# Mutations in a minibinder against a Rhodobacterales copper-binding protein

The target is a plastocyanin/azurin family copper-binding protein from Rhodobacterales.

Target sequence: MEPEYLMVQPGDTVKFIAADPGHNAATIAGMIPGDGRKFVGKINEEIEVILTDAGIWGIKCSPHYTMGMVMLIQVGDTPANEADLPDNLPDAARQRMLDILERRDAES

Starting binder sequence: SAFYDYDGEEYDEKEAEEFLKAFFAPQGYVADSLEEMKKYFKKLNLSEDDKKVIKKGLKALEEFRKERKKKAQ

A model of the two together, with the target as the first chain:
């Protein structure tokens, strides 16, 4: 998923473009900050969501979740860290998120 | 008669079919039928998490189709 790490502010709209067939965008259970509302886009659907709650949002492609098709959205000024990753992530998704954080840190 | 994904989201028949087709596509399989999906499921060396979800999805899709046939009669 691109970008793999997106920084926005509370109240910003994020658009998930259906560039290739067979994908969606959905919140990962346990990676929705505060009282944020989950969303589950339909496969092949372009969706727009408003992310009102500050924190770290984990996003997956639902049928490809265990293959590591995930991304992170930082809403607000607090960067994601390893402690934000819940214990029940599939191995490939966890490793992908750790790789995302490592690449982010290398660029800073 | 419902399909639930890795996070417990409920899928209807159309959504379950799209999910399963999308799951098999990166494996190199174009699944146009339930029989093909079952065949691919048996061939793939899936993780335990995938086995649980996909097996239930195939069973749910089969049950959805049985219900439609009964209603069409």

All structures and outcomes below are computed predictions, unverified by experiment.

## E15I + F19Y

With E15I + F19Y in place, predicted binding is much weaker than for the starting design, which remains the incumbent (the best design so far). Both positions lie in binder helix 1, where E15 grazes target K42 and F19 rests against target S62 and P63. The candidate has no reliable docked arrangement, and neither mutation can be singled out.

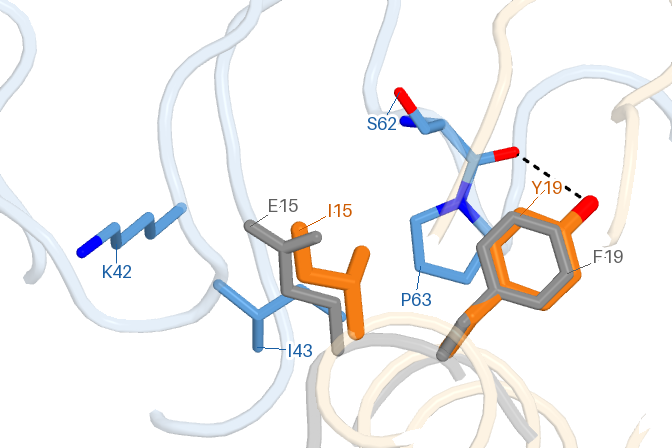
E15I + F19Y near target K42, I43, S62 and P63, with old side chains gray, new ones orange and target residues blue. These views use one predicted model apiece and draw its polar contacts as dashes; the text counts only contacts that most of the models share.

## Y6F + K52E

The Y6F + K52E variant looks like a much worse binder than the incumbent in the model. The binder's loop residue Y6 lies against target Y65 and T66, while K52 in helix 3 has no lasting target contact. The candidate loses a hydroxyl and reverses a charge, but its placement is too uncertain to show which matters.

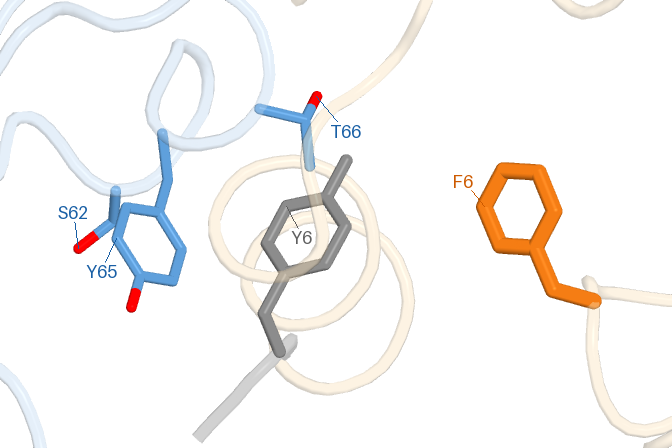
Y6F, overlaid on the incumbent's pose, with target S62, Y65 and T66.

## Q27N + D50S

Q27N + D50S makes predicted binding much stronger, and both mutations are carried forward. In helix 1, N27 gives up the marginal contact of Q27 with target M67. In helix 3, S50 keeps the hydrogen bond to target T66 without the packing of D50.

Binder Y6 gains a hydrogen bond to the target N88 backbone and contacts with L89 and P90, although binder E9, E18 and P26 lose some packing. A small, neutral residue at 50 may let the binder settle toward this target loop, but the mutations are not tested separately.

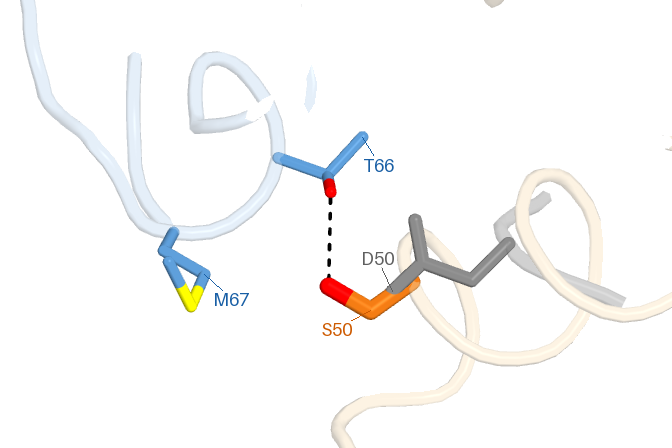
D50S with target T66 and M67.

## E9R + A22F

Evaluated next, E9R + A22F is predicted to bind far more weakly than the incumbent and has no dependable pose. Binder E9, in strand 2, forms a salt bridge with target K38, which arginine would probably repel. A22, in helix 1, sits against target G22 and P63 and hydrogen-bonds to H64 through backbone, so phenylalanine may not fit. Either could explain the loss.

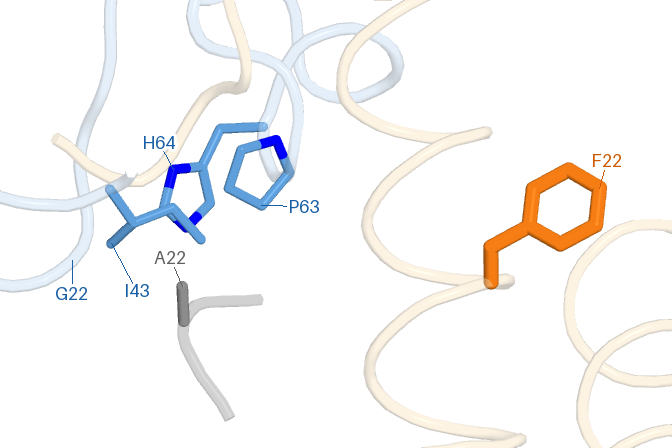
A22F, overlaid on the incumbent's pose, with target G22, I43, P63 and H64.

## E18R + D49N

With E18R + D49N in place, predicted binding is much weaker than for the incumbent. In helix 1, R18 lies against target I43, which E18 only brushes. In helix 3, D49 contacts target T66 and P90 and hydrogen-bonds to the D91 backbone, despite their like charges. N49 removes the repulsion but keeps none of these contacts, and binder Y6 lets go of target N88 through P90. New contacts from binder E9 and E15 apparently do not compensate.

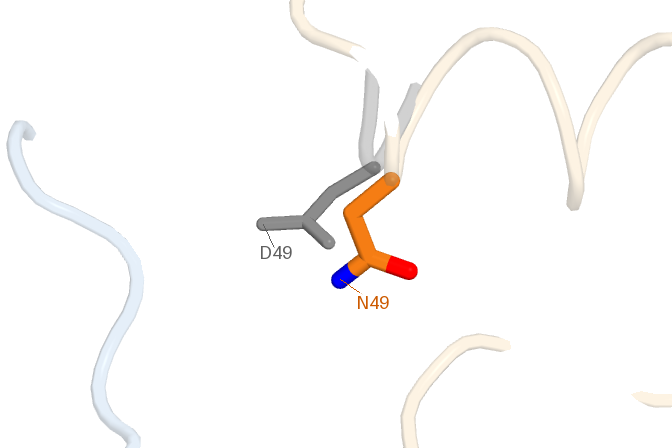
D49N, with the old binder overlaid on the new pose and no target residue close enough to draw.

## Y6F + S50D

The Y6F + S50D variant looks like a much worse binder than the incumbent in the model. F6 retains target Y65 and T66 and adds P63, but loses N88 through P90, probably in part because it has no hydroxyl to donate a hydrogen bond. D50 still bonds to target T66 and regains its packing there, while binder D49 loses T66, P90 and D91. Both mutations may contribute to this retreat from the target loop.

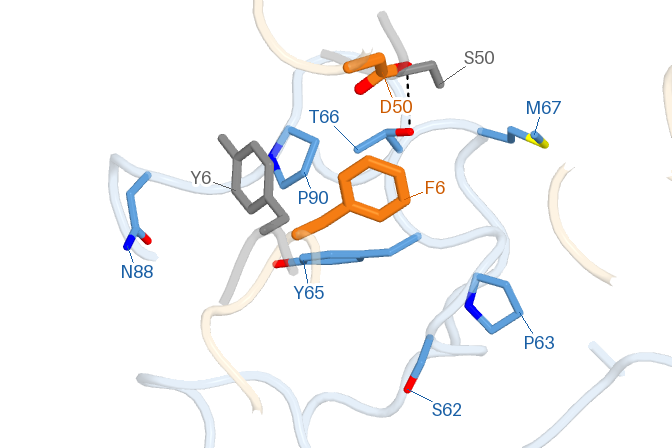
Y6F + S50D with target P63, Y65, T66, N88 and P90.

## E18L + F19Y

E18L + F19Y makes predicted binding stronger, and this candidate becomes the incumbent. L18 gives target I43 a hydrophobic partner in place of a barely engaged glutamate. Y19 preserves the ring's contacts with target S62 and P63 and adds a hydrogen bond to the S62 backbone. Both changes plausibly help. The earlier loss with F19Y may therefore reflect E15I or the different background.

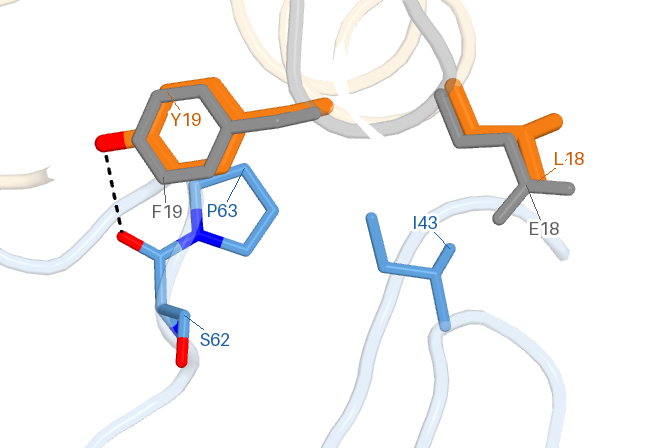
E18L + F19Y with target I43, S62 and P63.

## Y19I

Evaluated alone, Y19I is predicted to bind far more weakly than the incumbent. Isoleucine touches target I43 and P63 but loses both the packing and the hydrogen bond at S62. Binder Y11 bonds to S62 instead, and binder D5 pairs with target K60, without making up the difference. Position 19 appears to need the reach or flat face of a ring, beyond hydrophobicity alone.

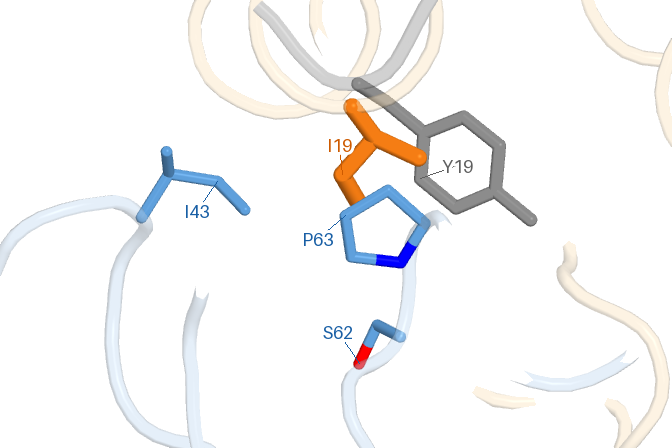
Y19I with target I43, S62 and P63.

## E15Q + A22S

With E15Q + A22S in place, predicted binding is much weaker than for the incumbent. Q15 contacts target K42 and hydrogen-bonds to the backbone of I43, which E15 only skims. S22 keeps the alanine's contacts with target G22, P63 and H64. Elsewhere, binder Y6 loses target L89, P26 loses H64 and D49 loses P90. The local contacts do not explain the drop, though serine may shift the helix in this close-fitting spot.

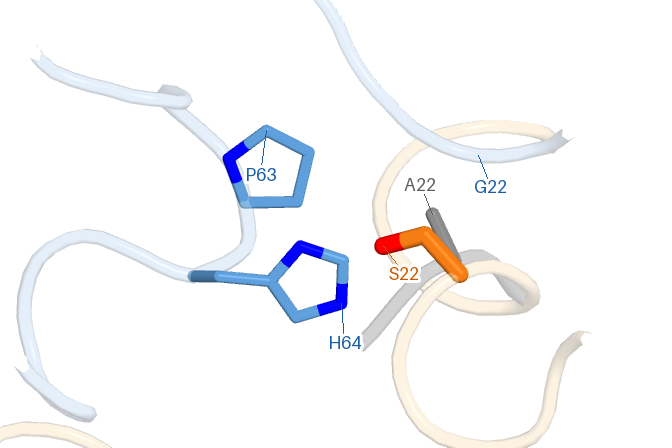
A22S with target G22, P63 and H64.

## D49F

The D49F variant looks like a much worse binder than the incumbent, and the model cannot place it with confidence. Phenylalanine removes the like charge beside target D91, but its side chain cannot hydrogen-bond to that backbone and may crowd T66 and P90. The aspartate's contacts seem to outweigh its repulsion.

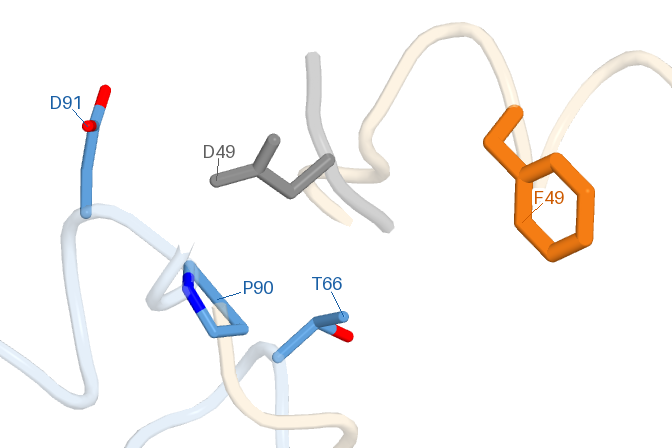
D49F, overlaid on the incumbent's pose, with target T66, P90 and D91.

## Y6F + Y19A

Y6F + Y19A makes predicted binding much weaker, leaving no well-defined complex. The pair removes the hydroxyls that likely bond to the target backbone at N88 and S62, along with the ring covering S62 and P63. Their separate costs are unknown.

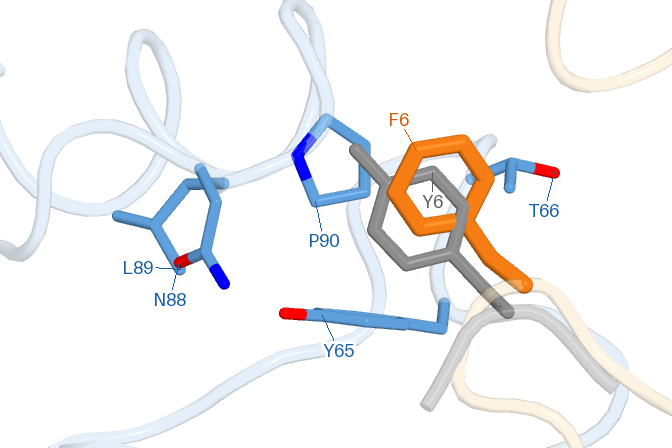
Y6F with target Y65, T66, N88, L89 and P90.

## E9S

Evaluated alone, E9S is predicted to bind far more weakly than the incumbent, with no convincing pose. Binder E9 pairs with target K38 and lies against V40. Serine is short and uncharged, so the loss suggests that this salt bridge and the accompanying packing help anchor the binder's strand.

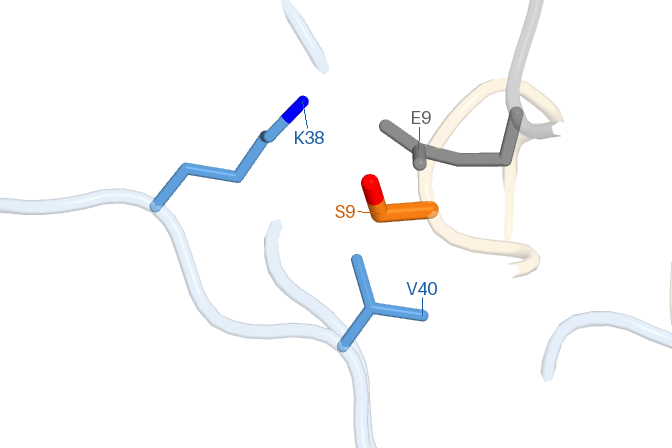
E9S, overlaid on the incumbent's pose, with target K38 and V40.

## P26A

With P26A in place, predicted binding is stronger than for the incumbent, and the mutation is kept. This helix 1 position trades a contact with target H64 for one with M67. Alanine's methyl group suits the hydrophobic methionine, and replacing proline may also let the helix adopt a more regular shape.

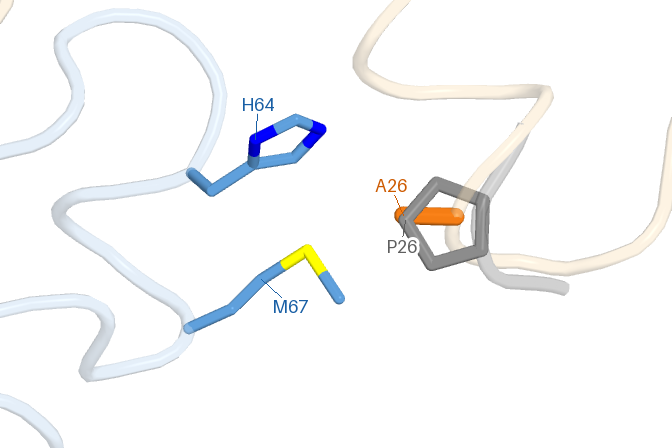
P26A with target H64 and M67.

## S50K

The S50K variant looks like a much worse binder than the incumbent in the model. Lysine touches target T66 but lacks the serine's hydrogen bond. Binder D49 also loses T66, and Y6 loses target N88 and L89. As with aspartate, a larger, charged residue here may hold the binder away from that loop.

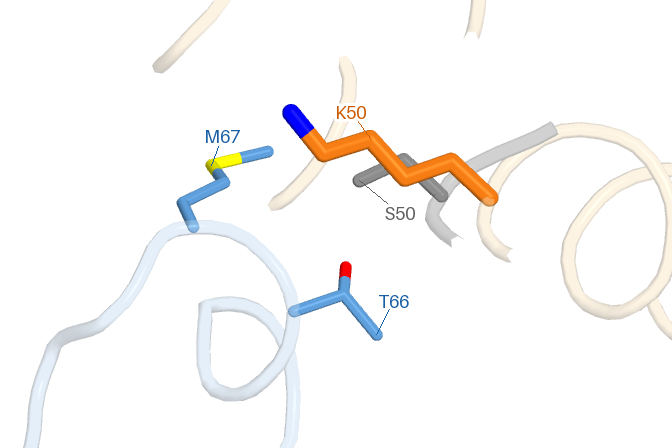
S50K with target T66 and M67.

## D7E + E15Q

D7E + E15Q makes predicted binding essentially no different, so the incumbent stays. In the binder loop, E7 preserves the salt bridge to target K60 and the packing and backbone hydrogen bond at A29, while also reaching I28 and Y65. Q15 keeps target K42 and bonds to the I43 backbone. These gains may offset the loss of target N88 and L89 by binder Y6. The tolerance of Q15 here points toward A22S in their earlier pairing.

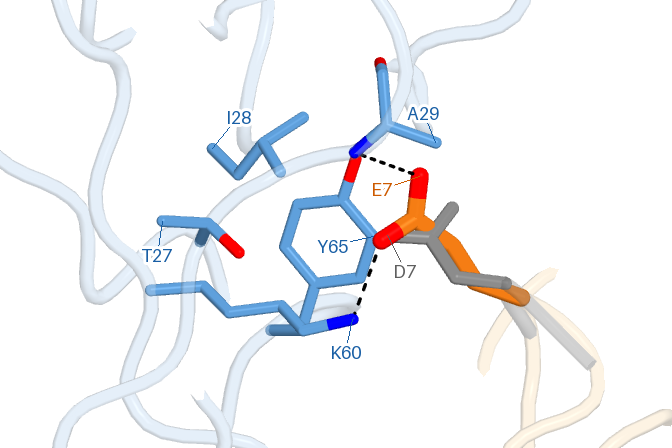
D7E with target I28, A29, K60 and Y65.

## A22S + S50D

Evaluated together, A22S + S50D give much weaker predicted binding than the incumbent. S22 keeps the alanine's contacts and adds a hydrogen bond to the target G22 backbone, while D50 bonds to and rests against T66. However, binder Y6 loses target N88 and L89, and D49 loses T66. These losses match those with S50K, which implicates position 50 without clearing A22S.

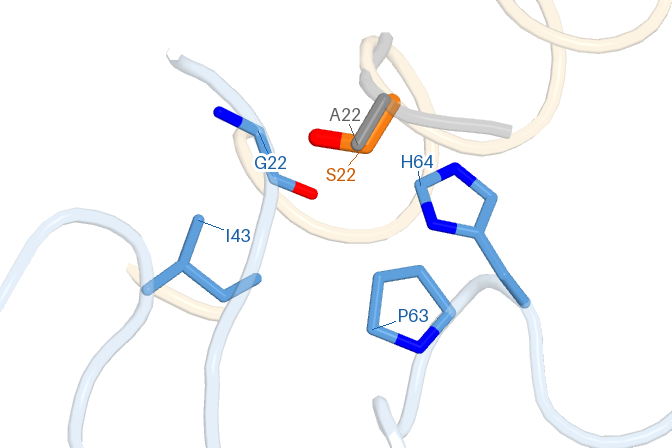
A22S with target G22, I43, P63 and H64.

## Final design and target preferences

The best design carries E18L + F19Y + P26A + Q27N + D50S. It is predicted to bind much more strongly than the starting design, with a confidently modelled interface.

Final sequence: SAFYDYDGEEYDEKEAELYLKAFFAANGYVADSLEEMKKYFKKLNLSEDSKKVIKKGLKALEEFRKERKKKAQ

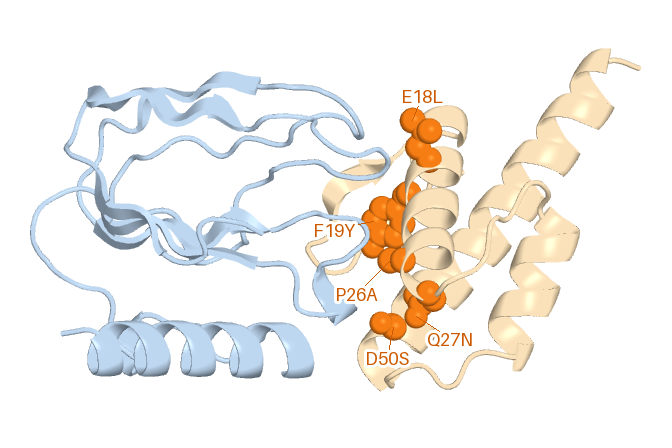
The final complex, with the target pale blue, the binder pale orange and side chains that differ from the start as orange spheres.

Along binder helix 1, the predictions favor leucine at 18 against target I43, tyrosine at 19 over S62 and P63, and alanine at 22 beside G22 and P63. F23 and an alanine at 26 cover target M67. Acidic residues at binder 7 and 9 pair with target K60 and K38, and either aspartate or glutamate appears acceptable at 7.

Around target T66 and the N88 to D91 stretch, the predictions favor binder Y6, D49 and a small hydrogen-bonding residue, serine, at 50.

They disfavor losing the acid at 9, the ring at 19 or the aspartate at 49, and placing a larger, charged residue at 50. Y6F and enlargement of A22 also look unfavorable, although both appear only alongside other mutations. Extra local contacts are a poor guide when they come with a weaker hold by binder Y6 and D49.